# Nanobody side chains at the interface with a CheY-like protein

The target is a CheY-like chemotaxis protein from Mangrovibacterium, possibly a single domain of it: MIVVDSLKILIAEDVESNFLYLNAVLSKIKAEIVWAKNGREAVELFKKHENFDLILMDLQMPEMNGYEATRLIKSINPNIRIIAQTAFAMAEDRAKALEAGCDEYLAKPIRSKDLLNLVEKFMHV

The starting nanobody, numbered sequentially along its chain, is: QVQLVESGGGSVQAGGSLRLSCAASGKPVTVKILGWFRQAPGKEREGVAALLPAQGITYYADSVKGRFTVSLDNAKNTVYLQMNSLKPEDTALYYCAAGRSLLGPLLSESNYDYWGQGTQVTVSA

Predicted complex (target, then binder):
């Protein structure tokens, strides 16, 4: 017997208004959202639940930054898909995100269409 | 343990239709993705159709797009593959599959934890 469950997305974002925006955009795909307020909490929640399908990781967070959190999470599950969020859209910042293990990145401010398209891309390719 | 059992296979002439069924039974398991795969003699198994039932999202291999339709009857706990305009190239052993997590592209076997034993479809010219 099968029971249907939704996609589960971890959003690591230290600014509440940014989280609420991302949550509202992703509500369109009926995803279950879990909020981590910093990199340390992201790692702890990832270990606790172990069934996340996607992570949106703000790379610029206090406590444990998103680069460190990404490395730790990928060491636990190298197949988890991580989309980086960054205020810095230069080639150097993209290279740092990829080096840490991010699968894609979005420059802030994140447009809803760009986020939804990228999430859909991960489902199709 | 969950069991997936395919049925509805058989022989049909080119241009015909078949509807495959996949009945899920046994212990309840929570899944996020359902799929159909096929393996022709001497070839690697390939993804044919995927369904994210909570999202209502479907995805098809290019070779079957427009001809095949995947669906779930949640009340009957049964996954269907409607196959129209069948071609000899569709001849294969067809497998139903279900997965607990979305780990990659929708037609990648890595997303699927539970597999049926398969049902044979033979399409004659």
């Amino acid at each position: 017997m099968i029971v249907v469950d939704s996609l589960k997305i971890l959003i690591a974002e230290d600014v509440e208004s940014n989280f609420l925006y991302l949550n509202a955009v992703l509500s369109k795909i009926k995803a279950e959202i879990v909020w981590a307020k910093n990199g340390r909490e992201a790692v702890e929640l990832f270990k606790k639940h172990e069934n996340f399908d996607l992570i949106l990781m703000d790379l610029q967070m206090p406590e444990m930054n998103g680069y460190e959190a990404t490395r730790l999470i990928k060491s636990i599950n190298p197949n988890i898909r991580i989309i980086a969020q960054t205020a810095f859209a230069m080639a150097e910042d993209r290279a740092k995100a990829l080096e840490a293990g991010c699968d894609e990145y979005l420059a802030k401010p994140i447009r809803s269409k760009d986020l939804l398209n990228l999430v859909e891309k991960f489902m199709h390719v | 343990q969950v069991q997936l059992v395919e049925s509805g296979g058989g022989s049909v002439q080119a241009g015909g239709s078949l509807r495959l069924s996949c009945a899920a039974s046994g212990k309840p398991v929570t899944v996020k993705i359902l799929g159909w795969f096929r393996q022709a003699p001497g070839k690697e198994r390939e993804g044919v159709a995927a369904l994210l039932p909570a999202q209502g999202i479907t995805y098809y291999a290019d070779s079957v797009k427009g001809r095949f339709t995947v669906s779930l009857d949640n009340a009957k706990n049964t996954v269907y593959l409607q196959m129209n305009s069948l071609k000899p190239e569709d001849t294969a052993l067809y497998y139903c599959a279900a997965g607990r997590s979305l780990l990659g592209p929708l037609l990648s076997e890595s997303n699927y934890d539970y597999w049926g034993q398969g049902t044979q479809v033979t399409v004659s010219a």

All structures and binding effects described here are computed predictions, and none has been measured.

## The CDR2 and CDR3 contacts

The first design makes the replacement A54→V in the binder's CDR2, and it outperforms the starting nanobody in silico. Alanine reaches only target S6, while valine also lies against target V4 and D5, where the N-terminal strand runs into a loop. The branched side chain probably fills space that a lone methyl group leaves open. This becomes the working design.

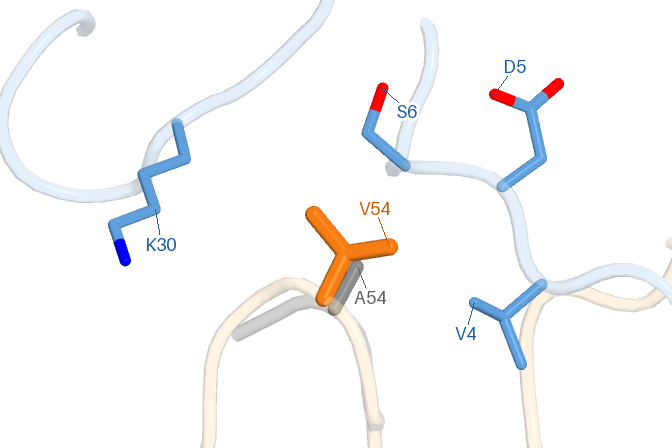
A54→V beside target V4, D5, S6 and K30, with the old side chain in gray, the new one in orange and target residues in blue. Dashes in these pictures mark polar contacts in a single prediction; the text goes by what most predictions agree on, which may be fewer bonds.

Adding S101→L in CDR3 gives a design that outperforms the working design computationally. Serine only grazes target D53, whereas leucine rests against target N51. Nearby, binder L103 gains contact with target I80 and a backbone hydrogen bond to target R81. The benefit may therefore come both from leucine's larger surface and from a better-seated loop. L101 is carried forward with V54.

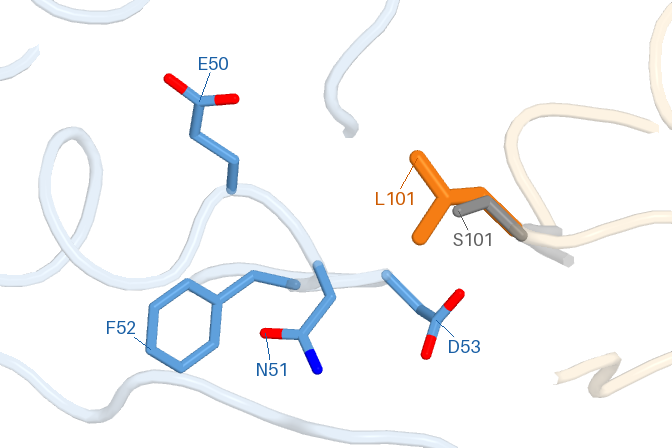
S101→L with the target stretch E50, N51, F52 and D53.

## CDR1 at the target's N-terminus

With G26→S in CDR1, the design underperforms in silico. The glycine makes a backbone-to-backbone hydrogen bond with target M1, a residue that serine hardly reaches. Binder S25 loses its own backbone bond to M1, binder V2 loses contact with M1, and binder A24 comes away from target I2, although binder V29 picks up I2. Glycine can adopt backbone angles that are costly for other residues, and this part of the loop may depend on that freedom. G26 stays.

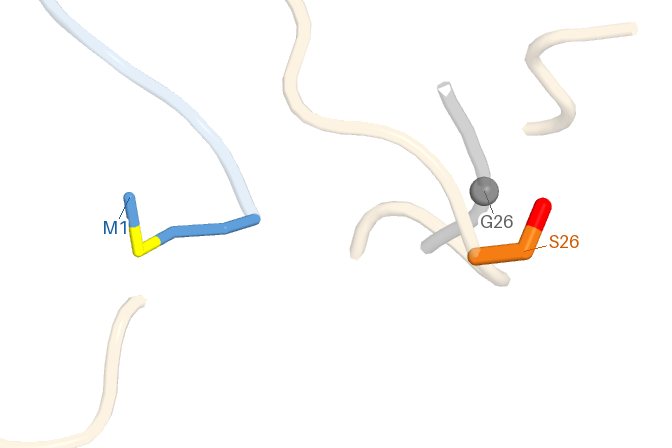
G26→S next to target M1.

## CDR3 along the target loop at N79

L103→Y in CDR3 also underperforms the working design in the calculations. Both residues hydrogen-bond through their backbone to target R81, but leucine sits against target I80, and tyrosine against target N79 instead. A likely reading is that the compact aliphatic side chain suits the nonpolar I80 better than a long, flat ring does. The leucine is kept.

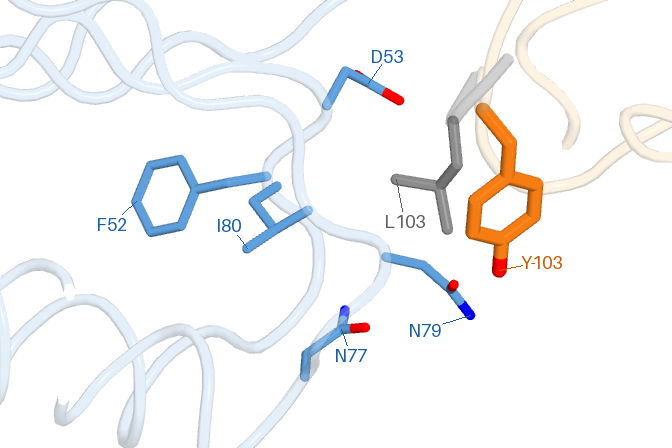
L103→Y among target F52, D53, N77, N79 and I80.

## CDR1 and CDR2 around the first target strand

The design carrying V31→Y in CDR1 underperforms by a wide margin in silico. Valine touches target I2 while its backbone pairs with target V3 and D5, much as neighboring strands do in a sheet. With tyrosine, the complex cannot be placed reliably, so there are no new contacts to compare. The ring is plausibly too bulky for a position where the backbones must lie so close, and V31 remains.

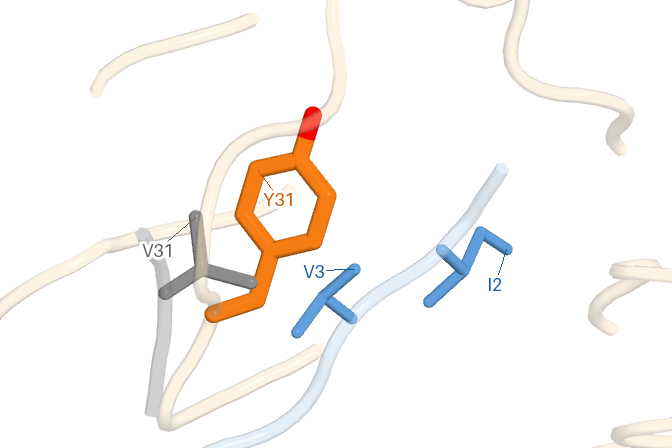
V31→Y by target I2 and V3.

V54→A restores the original CDR2 residue, now with L101 present, and it heavily underperforms the working design computationally. Contact at this position shrinks from target V4, D5 and S6 back to S6 alone. CDR3 changes too: binder L102 gains contact with target D53, but binder L103 loses both its contact with target I80 and its backbone bond to R81. Those L103 interactions appeared with L101, so they seem to need V54 as well. The valine stays.

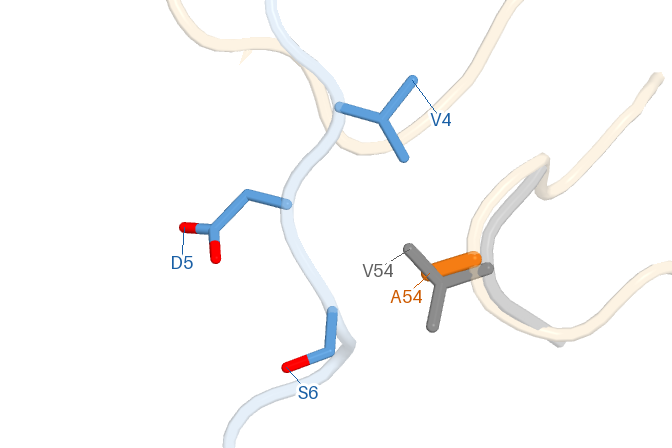
V54→A alongside target V4, D5 and S6.

Back in CDR1, G26→W underperforms severely in silico. Where glycine gives a backbone hydrogen bond to target M1, tryptophan yields no trustworthy model of the complex. If even serine disturbs this spot, a large indole presumably disturbs it more, though there is no dependable structure to show how. The working design is unchanged.

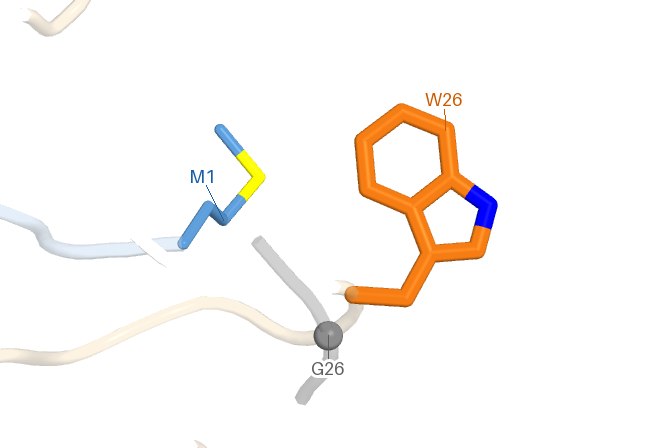
G26→W near target M1, with the variant laid onto the earlier design's pose.

Another design puts G26→Q at the same position and underperforms in the calculations, though less than the tryptophan version. Glutamine makes no consistent contact with the target, so glycine's bond to M1 is gone. As with serine, binder V2 and S25 let go of target M1, and target I2 trades binder A24 for binder V29. Such different side chains causing the same rearrangement suggests that the main problem is the loss of glycine itself. G26 is retained.

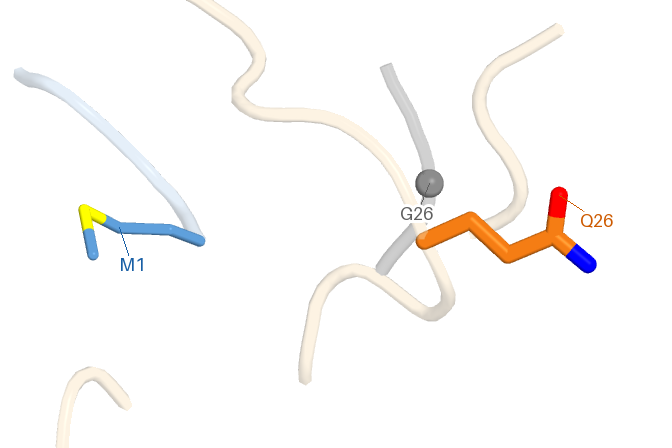
G26→Q beside target M1.

## CDR3 near target N79 and R81

G104→F in CDR3 outperforms the working design by a wide margin in silico. This glycine only skims target R81 and F122. Phenylalanine settles against target N79, and the adjacent binder L103 gains contact with target D53. An aromatic ring can lie against an asparagine amide, and replacing glycine may also steady the loop; either could contribute. F104 joins V54 and L101 in the working design.

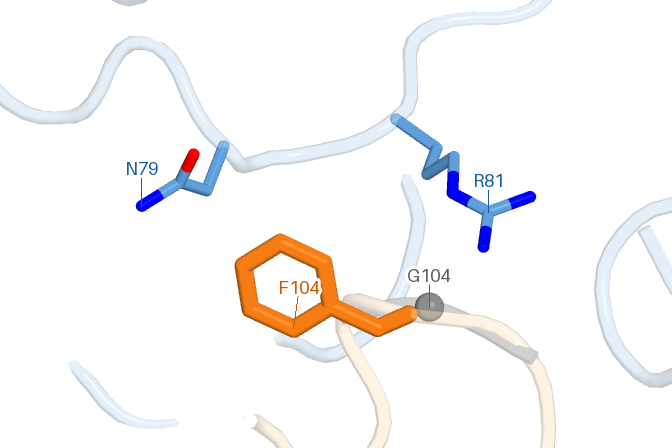
G104→F with target N79 and R81.

## The CDR1 side chains

The replacement V29→N in CDR1 underperforms computationally. Asparagine keeps valine's backbone hydrogen bonds to target M1 and V3, and the only change is next door, where binder T30 moves from target D5 to V3. The contacts explain little here. Valine favors an extended backbone more than asparagine does, which may matter in a segment that pairs with a strand. V29 is kept.

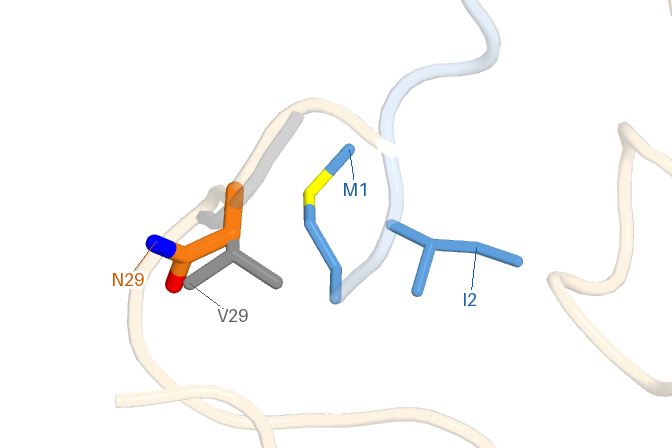
V29→N close to target M1 and I2.

A design with L34→P, at the end of CDR1, underperforms sharply in silico. Leucine makes a hydrophobic contact with target I2, and the proline variant has no reliably predicted binding arrangement. Proline is shorter, lacks a backbone NH and fits poorly within strands, so it could harm the nanobody's own fold as well as that contact. The working design keeps L34.

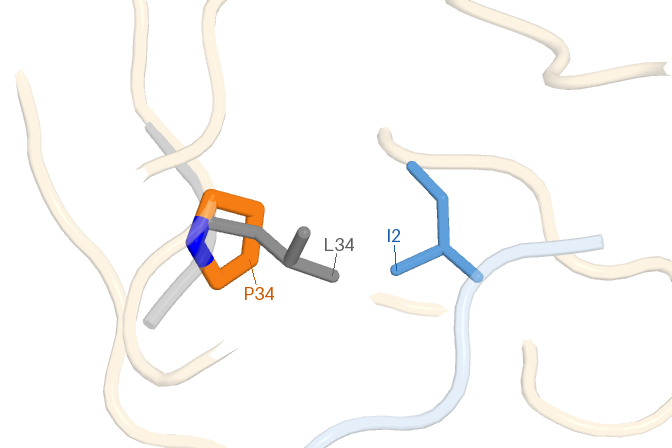
L34→P near target I2.

## CDR3 toward the target's C-terminus

P105→R in CDR3 greatly underperforms the working design in the calculations. Proline lies against target H124 and V125. Arginine still touches V125 and adds a hydrogen bond to its backbone, but leaves H124. Elsewhere, binder L101 loses target N51, and binder L102 loses target L7 and its backbone bond to D53. New contacts form, from binder F104 to target D53 and F122 and from binder L52 to target L7, but evidently do not compensate. Proline's rigidity probably holds CDR3 in a useful shape, and it stays.

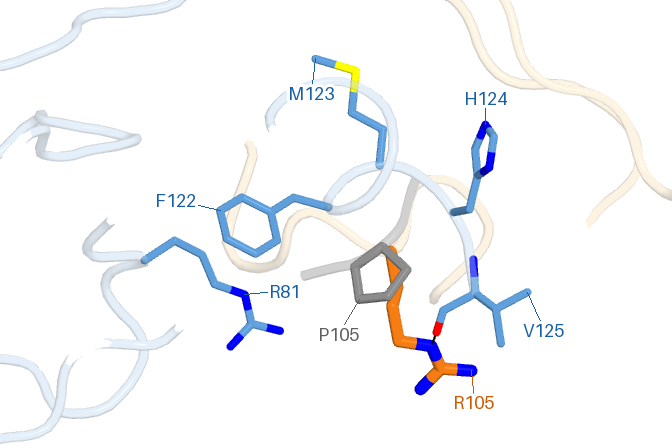
P105→R with target R81, F122, M123, H124 and V125.

With F104→Q, the CDR3 variant underperforms by a long way in silico. The ring's steady contact with target N79 gives way to glancing approaches to target N79, R81, F122 and M123. Glutamine could in principle hydrogen-bond with these neighbors, but it forms no such bond in the model. A flexible polar chain seems a poor substitute for a broad, rigid surface, so F104 is retained.

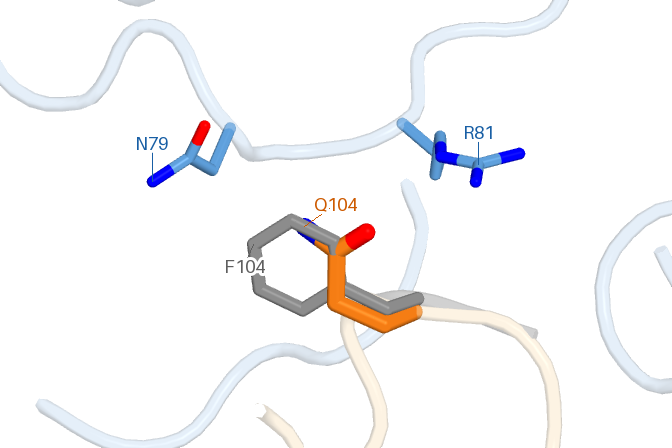
F104→Q near target N79 and R81.

## CDR1 against target I2

V31→I in CDR1 performs about level with the working design computationally. Like valine, isoleucine touches target I2 and keeps the backbone bonds to target V3 and D5. Both are beta-branched, nonpolar and comfortable in strands. The site appears to have room for an extra carbon, though not for tyrosine's ring. With no clear gain, V31 stays.

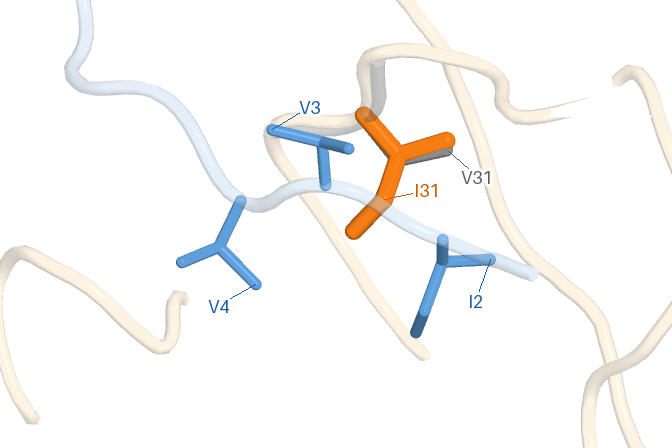
V31→I alongside target I2, V3 and V4.

## The CDR3 and CDR2 loops

F104→E in CDR3 strongly underperforms in silico. Glutamate gives up the contact with target N79 and only brushes target R81 and F122, forming no salt bridge despite the nearby arginine. Binder L103 also loses target D53, and binder Q55 loses its hydrogen bond to target S6. Since neutral glutamine and glycine also fall far short of phenylalanine, the missing ring is a likelier common cause than charge. F104 remains.

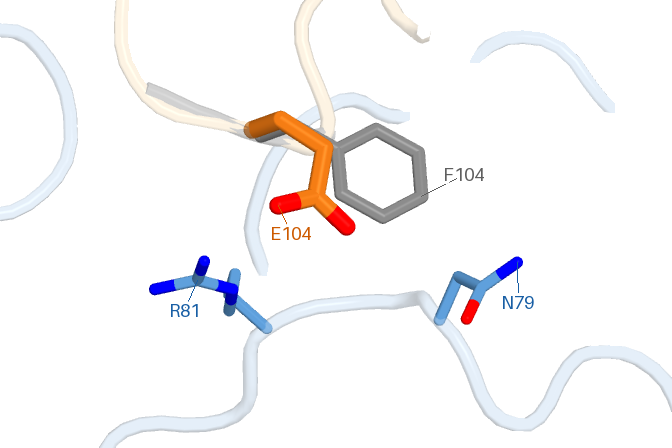
F104→E beside target N79 and R81.

The design with Q55→L in CDR2 underperforms drastically in the calculations. Glutamine hydrogen-bonds to target S6 and to the backbone of target I29 and K30, where a helix ends, while also lying against target L7. The leucine variant gives no dependable bound structure. Leucine is similar in size but has no side-chain donor or acceptor, which suggests that the amide's bonds help locate CDR2. Q55 is kept.

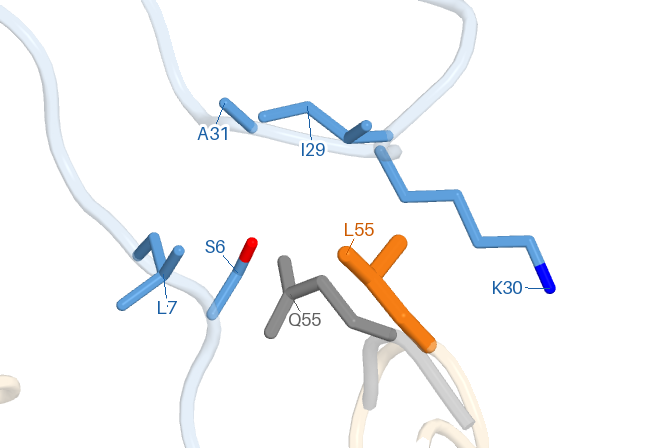
Q55→L with target S6, L7, I29, K30 and A31, the variant laid onto the earlier design's pose.

## The interface as a whole

The best design overall carries A54→V/S101→L/G104→F. It far outperforms the starting nanobody in silico, and its interface is predicted with confidence.

Its sequence is: QVQLVESGGGSVQAGGSLRLSCAASGKPVTVKILGWFRQAPGKEREGVAALLPVQGITYYADSVKGRFTVSLDNAKNTVYLQMNSLKPEDTALYYCAAGRLLLFPLLSESNYDYWGQGTQVTVSA

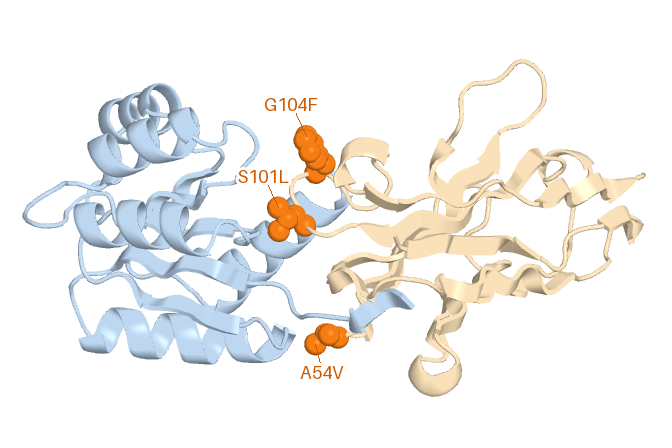
The final complex, with the target in pale blue, the binder in pale orange and the side chains that differ from the start as orange spheres.

At the target's N-terminus, M1 through D5, the predictions favor a CDR1 that pairs backbone to backbone. That means glycine at binder position 26, valine at 29, valine or isoleucine at 31, and leucine at 34 against target I2. Binder K32 forms a salt bridge with target D53, although no replacement tests its importance.

In CDR2, the predictions favor a small branched hydrophobe at 54, covering target V4 to S6, beside a glutamine at 55 that bonds to target S6 and the helix end at I29 and K30.

In CDR3, they favor nonpolar surface even against polar target residues: leucine at 101 on N51, leucine at 103 by I80, and phenylalanine at 104 on N79, followed by proline at 105 against H124 and V125. The untested binder L102 and L106 both touch target M123.

The changes predicted to weaken binding are adding a side chain at 26, asparagine at 29, tyrosine at 31 or 103, proline at 34, shrinking 54, removing the amide at 55, polar or acidic residues at 104, and arginine at 105. Overall, the models favor fuller side-chain contact in CDR2 and CDR3, provided the backbone pairing and the existing hydrogen bonds stay intact.